# Fitting a minibinder to a YceI-like sheet

An exposed β-sheet poses a chemical problem: its nonpolar patches lie among charged and hydrogen-bonding groups, and a binder must cover the former while keeping the latter satisfied. The target here is a lipid/polyisoprenoid-binding YceI-like domain-containing protein from the Bacteroidota/Chlorobiota group. All structures and binding effects below are model predictions, and experiments might show otherwise.

Target sequence: MKKLFLFIALFVVTNSFAQKYFTRTGSISFYSKAPMENIEATNKQASCVVEFSTGDVAFTVLIKGFQFEKALMQEHFNENYLESDKYPKAEFRGKIAEKIDVTKEGTYDVNVSGTMNIHGVSNQVQTKGKITVKQGSAILQAEFNIGLKDYKIDIPSVVKDKISSTVKIVVNADCKPLKK

Starting minibinder: MSEREEFLELLYEVFKDEPLDGDEEAIKNDFIDFGLTYLIVDGLVEGFSEEIEDFIEDAFEEYKELRKEEAQ

Predicted complex (target, then binder):
């Protein structure tokens, strides 16, 4: 009886902490190397939510939020390549394989896997990432490649020699505890 | 408290410091995007749908009314 009550009290205390972290200003950049000009864009308004007790993680981003140096390239990206009026968002839903103790500061190498939806097309993906735990923040970072054909993103034949079919994605999300 | 009420309280706490007298359409899009991301992680939805976006849009309208009452 006494040992059971002590165990229950400890269990309740450890289960009273929510481990959700979030940002609404996550940074997602992509890079495509082209013979005449490198193509780069950044979106700094990606939403991220992560639950460290389960490892569940999601990202969403509005395609029209990607900013290009050249306005004509941004217009083509939205109208011709991503068709952002028809497919306004990209999303990732996945899981971090490793258990992260948010009370212990440090940088942790992690494996992240899940479903990526871009251009209305879903693919399974797996990548490595880093999670940096600091007081009051968890910084999620990843760098990986995607193939445009895997998302049915067509490059017009007149520019196929000028635009890479493989795109590098760089993610940086400085997430804060979701307060209750 | 219902799950809907908990969701609305969460969104209120996340967004309450954003001024509504700025670009309301941008705030609405951000609200919908974050709301969806949260629901995906919380396990209540599996992904995007018009029904889920409409649900969150209705929550945004209620959020705006709560912000008006606070400002009075």
């Amino acid at each position: 009886m006494k040992k059971l009550f002590l165990f229950i009290a400890l269990f309740v205390v450890t289960n009273s902490f929510a481990q959700k972290y979030f940002t609404r200003t996550g940074s997602i950049s992509f890079y495509s190397k082209a013979p005449m000009e490198n193509i780069e864009a950044t979106n700094k308004q990606a939403s991220c939510v992560v639950e460290f007790s389960t490892g569940d993680v999601a990202f969403t981003v509005l395609i029209k939020g990607f900013q290009f140096e050249k306005a004509l390239m941004q217009e083509h990206f939205n109208e011709n390549y991503l068709e952002s009026d028809k497919y306004p968002k990209a999303e990732f839903r996945g899981k971090i394989a490793e258990k992260i103790d948010v009370t212990k500061e440090g940088t942790y190498d992690v494996n992240v896997s899940g479903t990526m939806n871009i251009h209305g097309v879903s693919n399974q993906v797996q990548t490595k990432g880093k999670i940096t735990v600091k007081q009051g923040s968890a910084i999620l970072q990843a760098e990986f490649n995607i193939g445009l054909k895997d998302y049915k993103i067509d490059i017009p034949s007149v520019v196929k020699d000028k635009i890479s079919s493989t795109v590098k994605i760089v993610v940086n999300a400085d997430c804060k505890p979701l307060k209750k | 408290m219902s799950e809907r009420e908990e969701f609305l309280e969460l969104l209120y706490e996340v967004f309450k410091d954003e001024p509504l007298d700025g670009d309301e359409e941008a705030i609405k899009n951000d609200f919908i995007d974050f709301g969806l991301t949260y629901l995906i992680v919380d396990g209540l939805v599996e992904g995007f749908s018009e029904e889920i976006e409409d649900f969150i849009e209705d929550a945004f309208e209620e959020y705006k009314e709560l912000r008006k009452e606070e400002a009075q």

The 72-residue binder lays helix 2 across the target's strands, while helix 1 approaches target Phe22 and Arg24. Each candidate is made from, and compared with, the best so far, called the working design. Substitutions are always in the binder.

## Helix 2 and the loop beyond it

Problem: What does arginine in place of Ile40, in helix 2, do?

Solution: Predicted binding is about the same, and isoleucine stays. Ile40 rests against target Ala58 and Arg93. Arginine leaves Ala58, forming a salt bridge with target Glu91 and a backbone hydrogen bond to Arg93. Binder Asp33 loses its hydrogen bonds to target Thr60, so gains and losses may cancel.

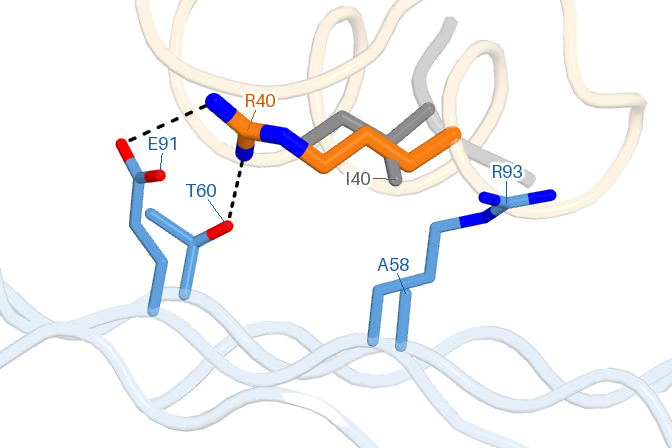
Arginine in place of Ile40 near target Ala58, Glu91 and Arg93, with the old side chain gray, the new one orange and target residues blue. Throughout, dashed lines are the polar contacts of just the one model drawn; only those that persist from model to model count as bonds in the text.

Problem: What follows from glutamate in place of Asp33, arginine in place of both Glu46 and Gly47, and leucine in place of Phe48?

Solution: The candidate is a poorer predicted binder. In helix 2, Asp33 hydrogen-bonds to target Thr60 and pairs with Lys89; the longer glutamate only lies against Leu62. In the loop, neither arginine finds a lasting partner, and Leu48 loses phenylalanine's contact with target Lys89. No single substitution can be blamed.

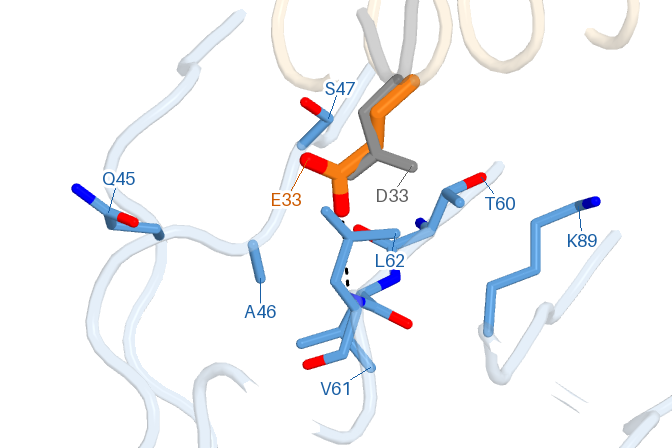
Glutamate in place of Asp33, with target Thr60, Leu62 and Lys89.

Problem: How does tryptophan in place of Ile40 fare?

Solution: It is predicted to destabilize the complex greatly. Tryptophan still touches target Ala58 and Arg93, but binder Asp33 loses its hydrogen bonds to Thr60, and binder Asp30 its packing against Arg24. The bulky ring may unseat the helix without offering arginine's compensating salt bridge.

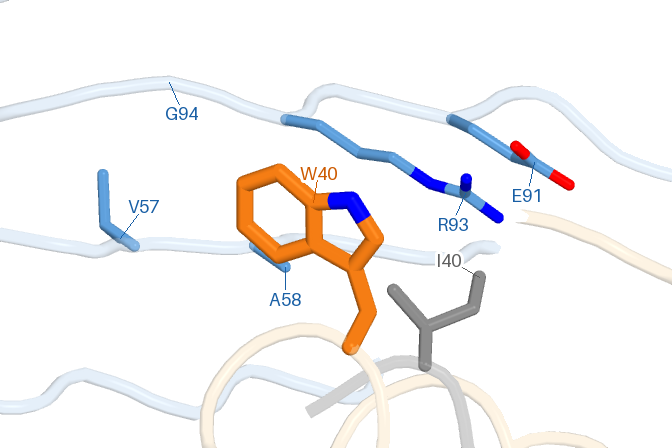
Tryptophan in place of Ile40, with target Ala58 and Arg93.

Problem: What about leucine in place of Phe15, histidine in place of Asp33, serine in place of Ile40 and alanine in place of Val45?

Solution: This candidate is far inferior by the score. His33 hydrogen-bonds to the backbone of target Thr60 and Val61 but lacks the Lys89 salt bridge. Leu15, in helix 1, now only grazes target Arg24, as Ser40 does Ala58 and Arg93. Loop residue 45 loses its backbone bond to Arg93. Together, the smaller side chains probably cover too little surface.

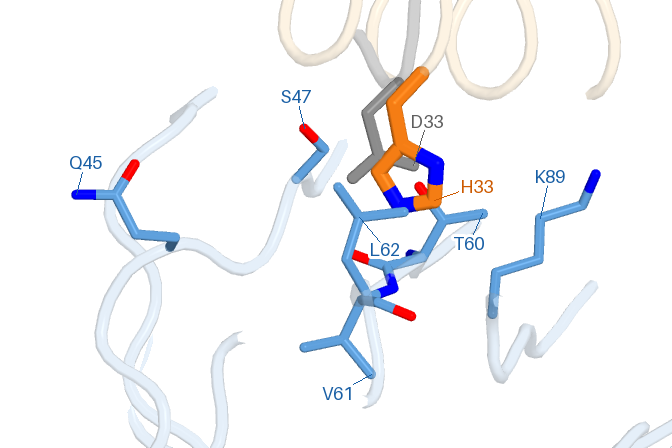
Histidine in place of Asp33, with target Thr60, Val61 and Leu62.

Problem: What is the effect of methionine in place of Gly47?

Solution: The candidate is predicted to bind more weakly. Glycine skims target Glu91, and methionine adds only glancing contacts with Asn117 and Ser122, while binder Val41 loses touch with target Asp56. The loop may need glycine's flexibility, though the contacts do not establish this.

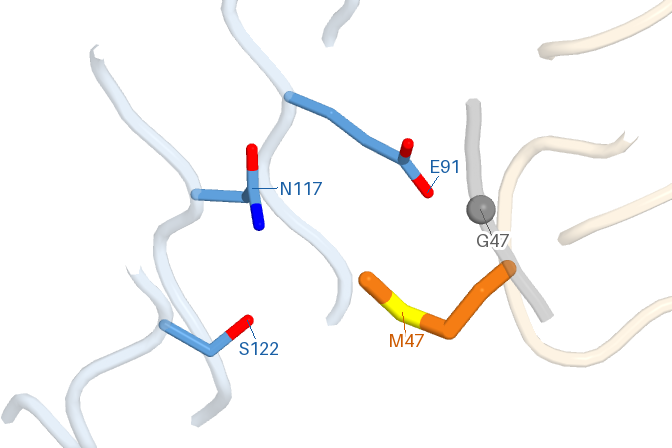
Methionine in place of Gly47, with target Glu91, Asn117 and Ser122.

## Around target Thr60 and Arg24

Problem: What does asparagine in place of Asp33 do?

Solution: It is predicted to stabilize the complex, and joins the working design. The salt bridge to target Lys89 goes, but the Thr60 hydrogen bonds remain and one to Thr60's backbone appears. Binder Thr37 also gains a hydrogen bond to target Ser47. An amide can both donate and accept, which probably suits this strand better than a similarly sized carboxylate.

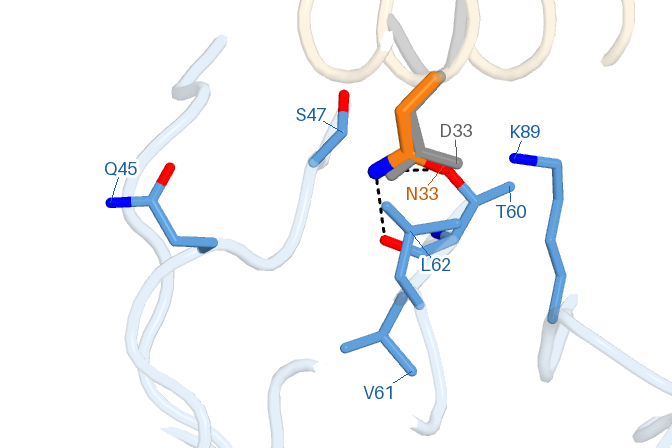
Asparagine in place of Asp33, with target Ser47, Thr60 and Lys89.

Problem: What comes of alanine in place of Phe15, glutamine in place of Glu18, valine in place of Phe34 and valine in place of Glu46?

Solution: The result is a much poorer predicted binder, with no reliable placement on the target. In the working design, Phe15 and Glu18 engage target Arg24 through packing and charge, Phe34 of helix 2 covers Phe22, Arg24 and Val49, and Glu46 contributes little contact. Stripping several partners from Arg24 plausibly removes an anchor.

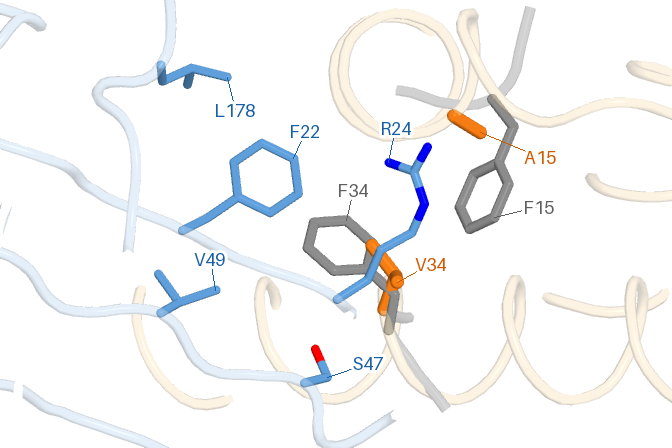
Valine in place of Phe34 and alanine in place of Phe15, with target Phe22, Arg24 and Val49.

Problem: How does the binder fare with valine in place of Ile32, lysine in place of Asn33, asparagine in place of Phe34 and alanine in place of Gly47?

Solution: It is predicted to bind far more weakly, and its position is uncertain. Ile32 and Gly47 hardly reach the target, so likelier causes are losing Asn33's fit to target Thr60 and Phe34's nonpolar cover. Their separate effects are unknown.

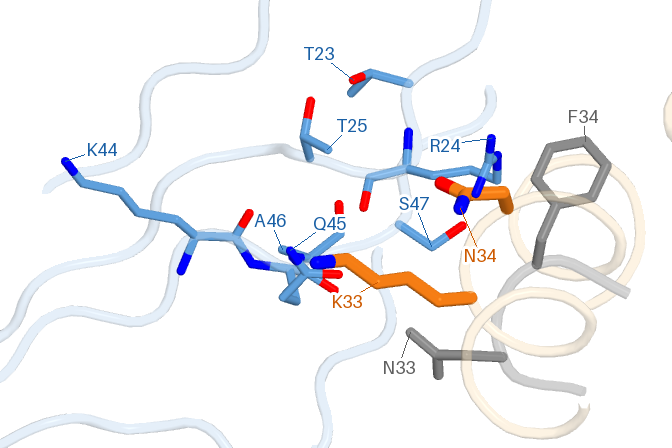
Lysine in place of Asn33 and asparagine in place of Phe34, overlaid on the earlier design's pose near target Arg24 and Ser47.

## The flanks of helix 2

Problem: What changes with leucine in place of Ile40?

Solution: The candidate is superior by the score and becomes the working design. Side-chain contact shifts from target Ala58 and Arg93 to Glu91 and Arg93. The backbones of binder residues 40 and 41 now hydrogen-bond to Arg93, replacing Val45's bond. Leucine branches farther from the backbone, which may let the helix end settle against these side chains' carbon stems.

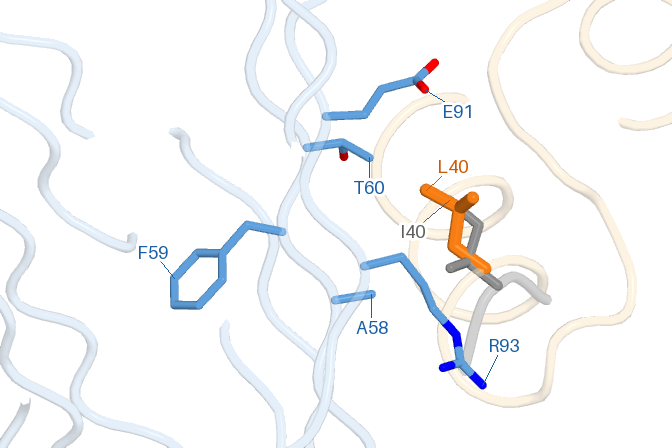
Leucine in place of Ile40, with target Ala58, Glu91 and Arg93.

Problem: What does histidine in place of Leu36 do?

Solution: It is predicted to destabilize the complex. Leucine leans against target Lys89, whereas histidine hydrogen-bonds to it. Binder Glu9 gains a salt bridge to target Lys180, but Val41 loses its bond to Arg93. Nonpolar contact with the lysine's stem may be worth more than an exposed hydrogen bond.

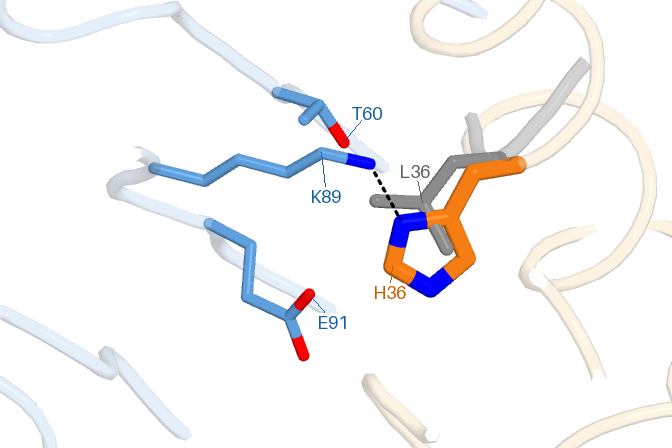
Histidine in place of Leu36, with target Thr60, Lys89 and Glu91.

Problem: How does lysine in place of Leu40 compare?

Solution: It makes a poorer predicted binder. Lysine keeps leucine's contacts and adds Ala58 packing and a Glu91 salt bridge on the target. However, binder Val41 loses its bond to Arg93, and Phe48 leaves target Pro88. As with arginine, the charge pair seems to bring no net benefit.

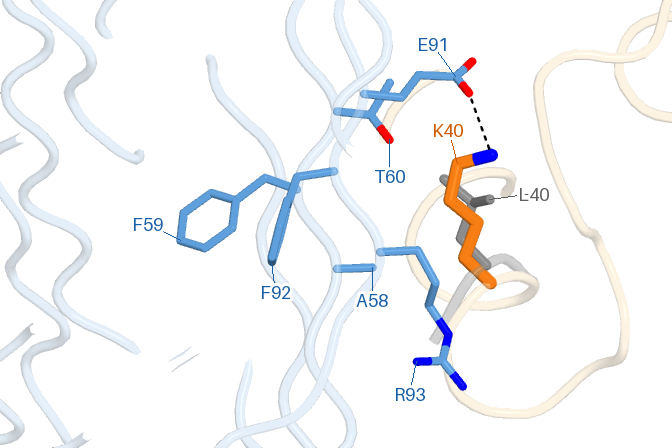
Lysine in place of Leu40, with target Ala58, Glu91 and Arg93.

Problem: What about aspartate in place of Asn29?

Solution: The score is essentially unchanged, so asparagine remains. Either side chain touches target Leu62, and the added charge finds no partner, which may explain the indifference.

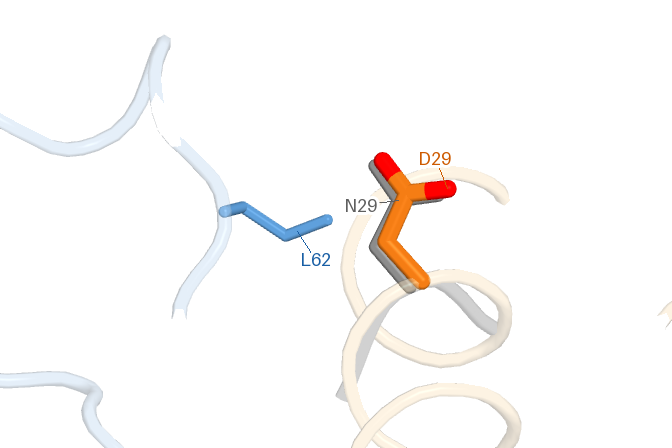
Aspartate in place of Asn29, beside target Leu62.

Problem: What results from glutamine in place of Leu40?

Solution: Predicted binding is much weaker. Glutamine still meets target Arg93 but trades packing against Glu91 for a hydrogen bond. The surrounding losses match lysine's. Glutamine may fare worse because it offers less nonpolar surface and no salt bridge.

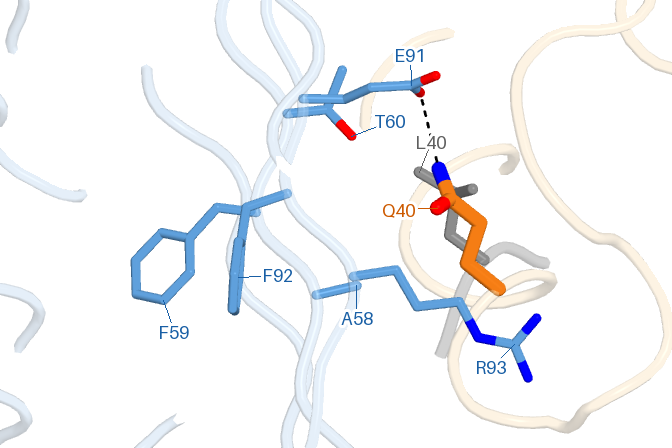
Glutamine in place of Leu40, with target Glu91 and Arg93.

## The surface around target Val49

Problem: What follows from leucine in place of Phe15, histidine in place of Phe34, and arginine in place of both Tyr38 and Phe48?

Solution: The candidate is far inferior by the score, and no dependable binding arrangement emerges. The original rings cover target Arg24 (Phe15), Phe22, Arg24 and Val49 (Phe34), Lys20 and Leu178 (Tyr38), and Pro88 and Lys89 (Phe48). Lost packing and new positive charges near target lysines could both contribute.

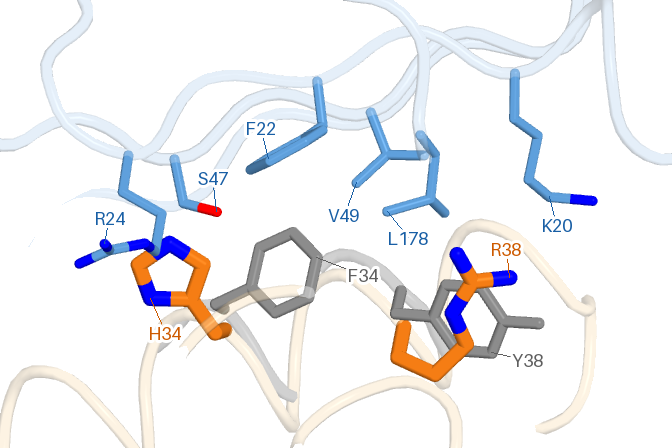
Histidine in place of Phe34 and arginine in place of Tyr38, overlaid on the earlier design's pose near target Lys20, Phe22 and Val49.

Problem: What does tyrosine in place of Phe34 do?

Solution: It is predicted to destabilize the complex severely. Both rings contact target Phe22, Arg24 and Val49, so the contacts leave the drop unexplained. The added hydroxyl may be crowded or buried without a partner.

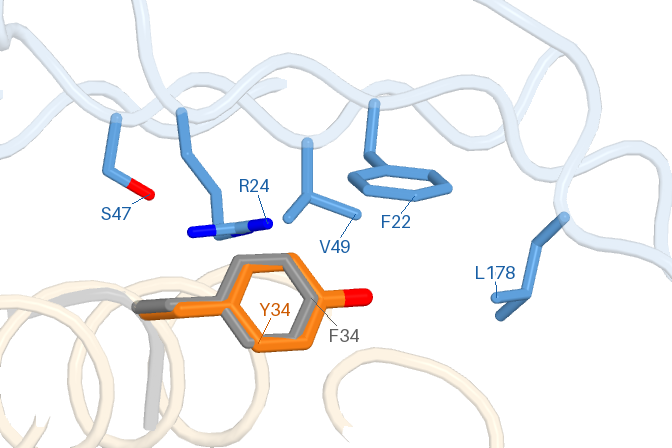
Tyrosine in place of Phe34, with target Phe22, Arg24 and Val49.

Problem: What comes of leucine in place of Ile32, alanine in place of Thr37, phenylalanine in place of Val41 and glutamate in place of Asp42?

Solution: The candidate is predicted to bind more tightly, and all four substitutions carry forward. Phe41 gives up valine's contact with target Ala58 but keeps Val49, Asp56 and Val57 and extends to Lys20, Val50 and Glu51. Ala37 touches target Ser47 and Thr60 without threonine's hydrogen bonds, while binder Asn33 gains a bond to target Gln45's backbone. Glu42 preserves the Lys20 salt bridge, and Leu32 remains peripheral. A small residue may let the helix sit closer as the ring spreads outward, but the credit belongs to the set.

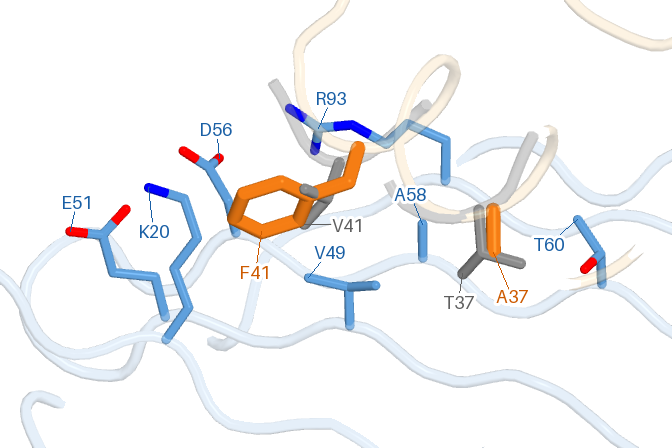
Phenylalanine in place of Val41 and alanine in place of Thr37, with target Lys20, Val49, Glu51 and Thr60.

## What this target wants

The best design overall carries Leu32, Asn33, Ala37, Leu40, Phe41 and Glu42. It is a far better predicted binder than the start, with a confidently modelled interface.

Final sequence: MSEREEFLELLYEVFKDEPLDGDEEAIKNDFLNFGLAYLLFEGLVEGFSEEIEDFIEDAFEEYKELRKEEAQ

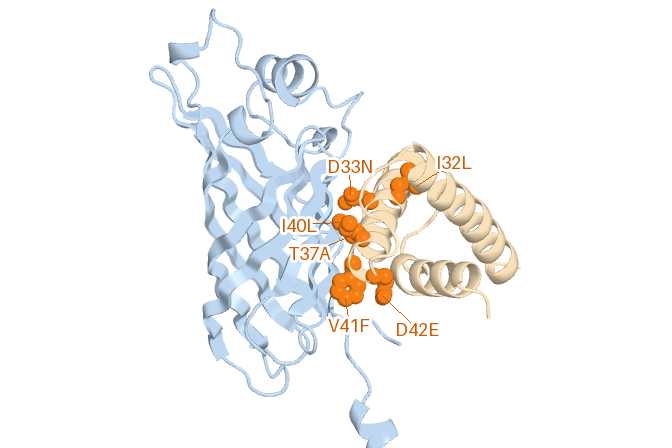
The final complex, with the target pale blue, the binder pale orange and side chains that differ from the start as orange spheres.

The predictions favor a helix with a short amide at binder position 33 facing target Thr60, and phenylalanine at 34 over Phe22, Arg24 and Val49. Leucines at 36 and 40 suit the stems of target Lys89, Glu91 and Arg93. Small Ala37 and broad Phe41 are favored as part of a set.

Around this core, the best design retains binder Phe15, Glu18 and Asp30 against target Arg24, Tyr38 and an acid at 42 against Lys20, and Phe48 against Pro88 and Lys89, though none is tested alone. Position 29 accepts asparagine or aspartate.

The predictions argue against tyrosine at 34, histidine at 36, methionine at 47, tryptophan, glutamine or lysine at 40, and removing several aromatic rings at once. On this sheet, they generally favor well-fitted nonpolar contact and backbone hydrogen bonds over extra salt bridges.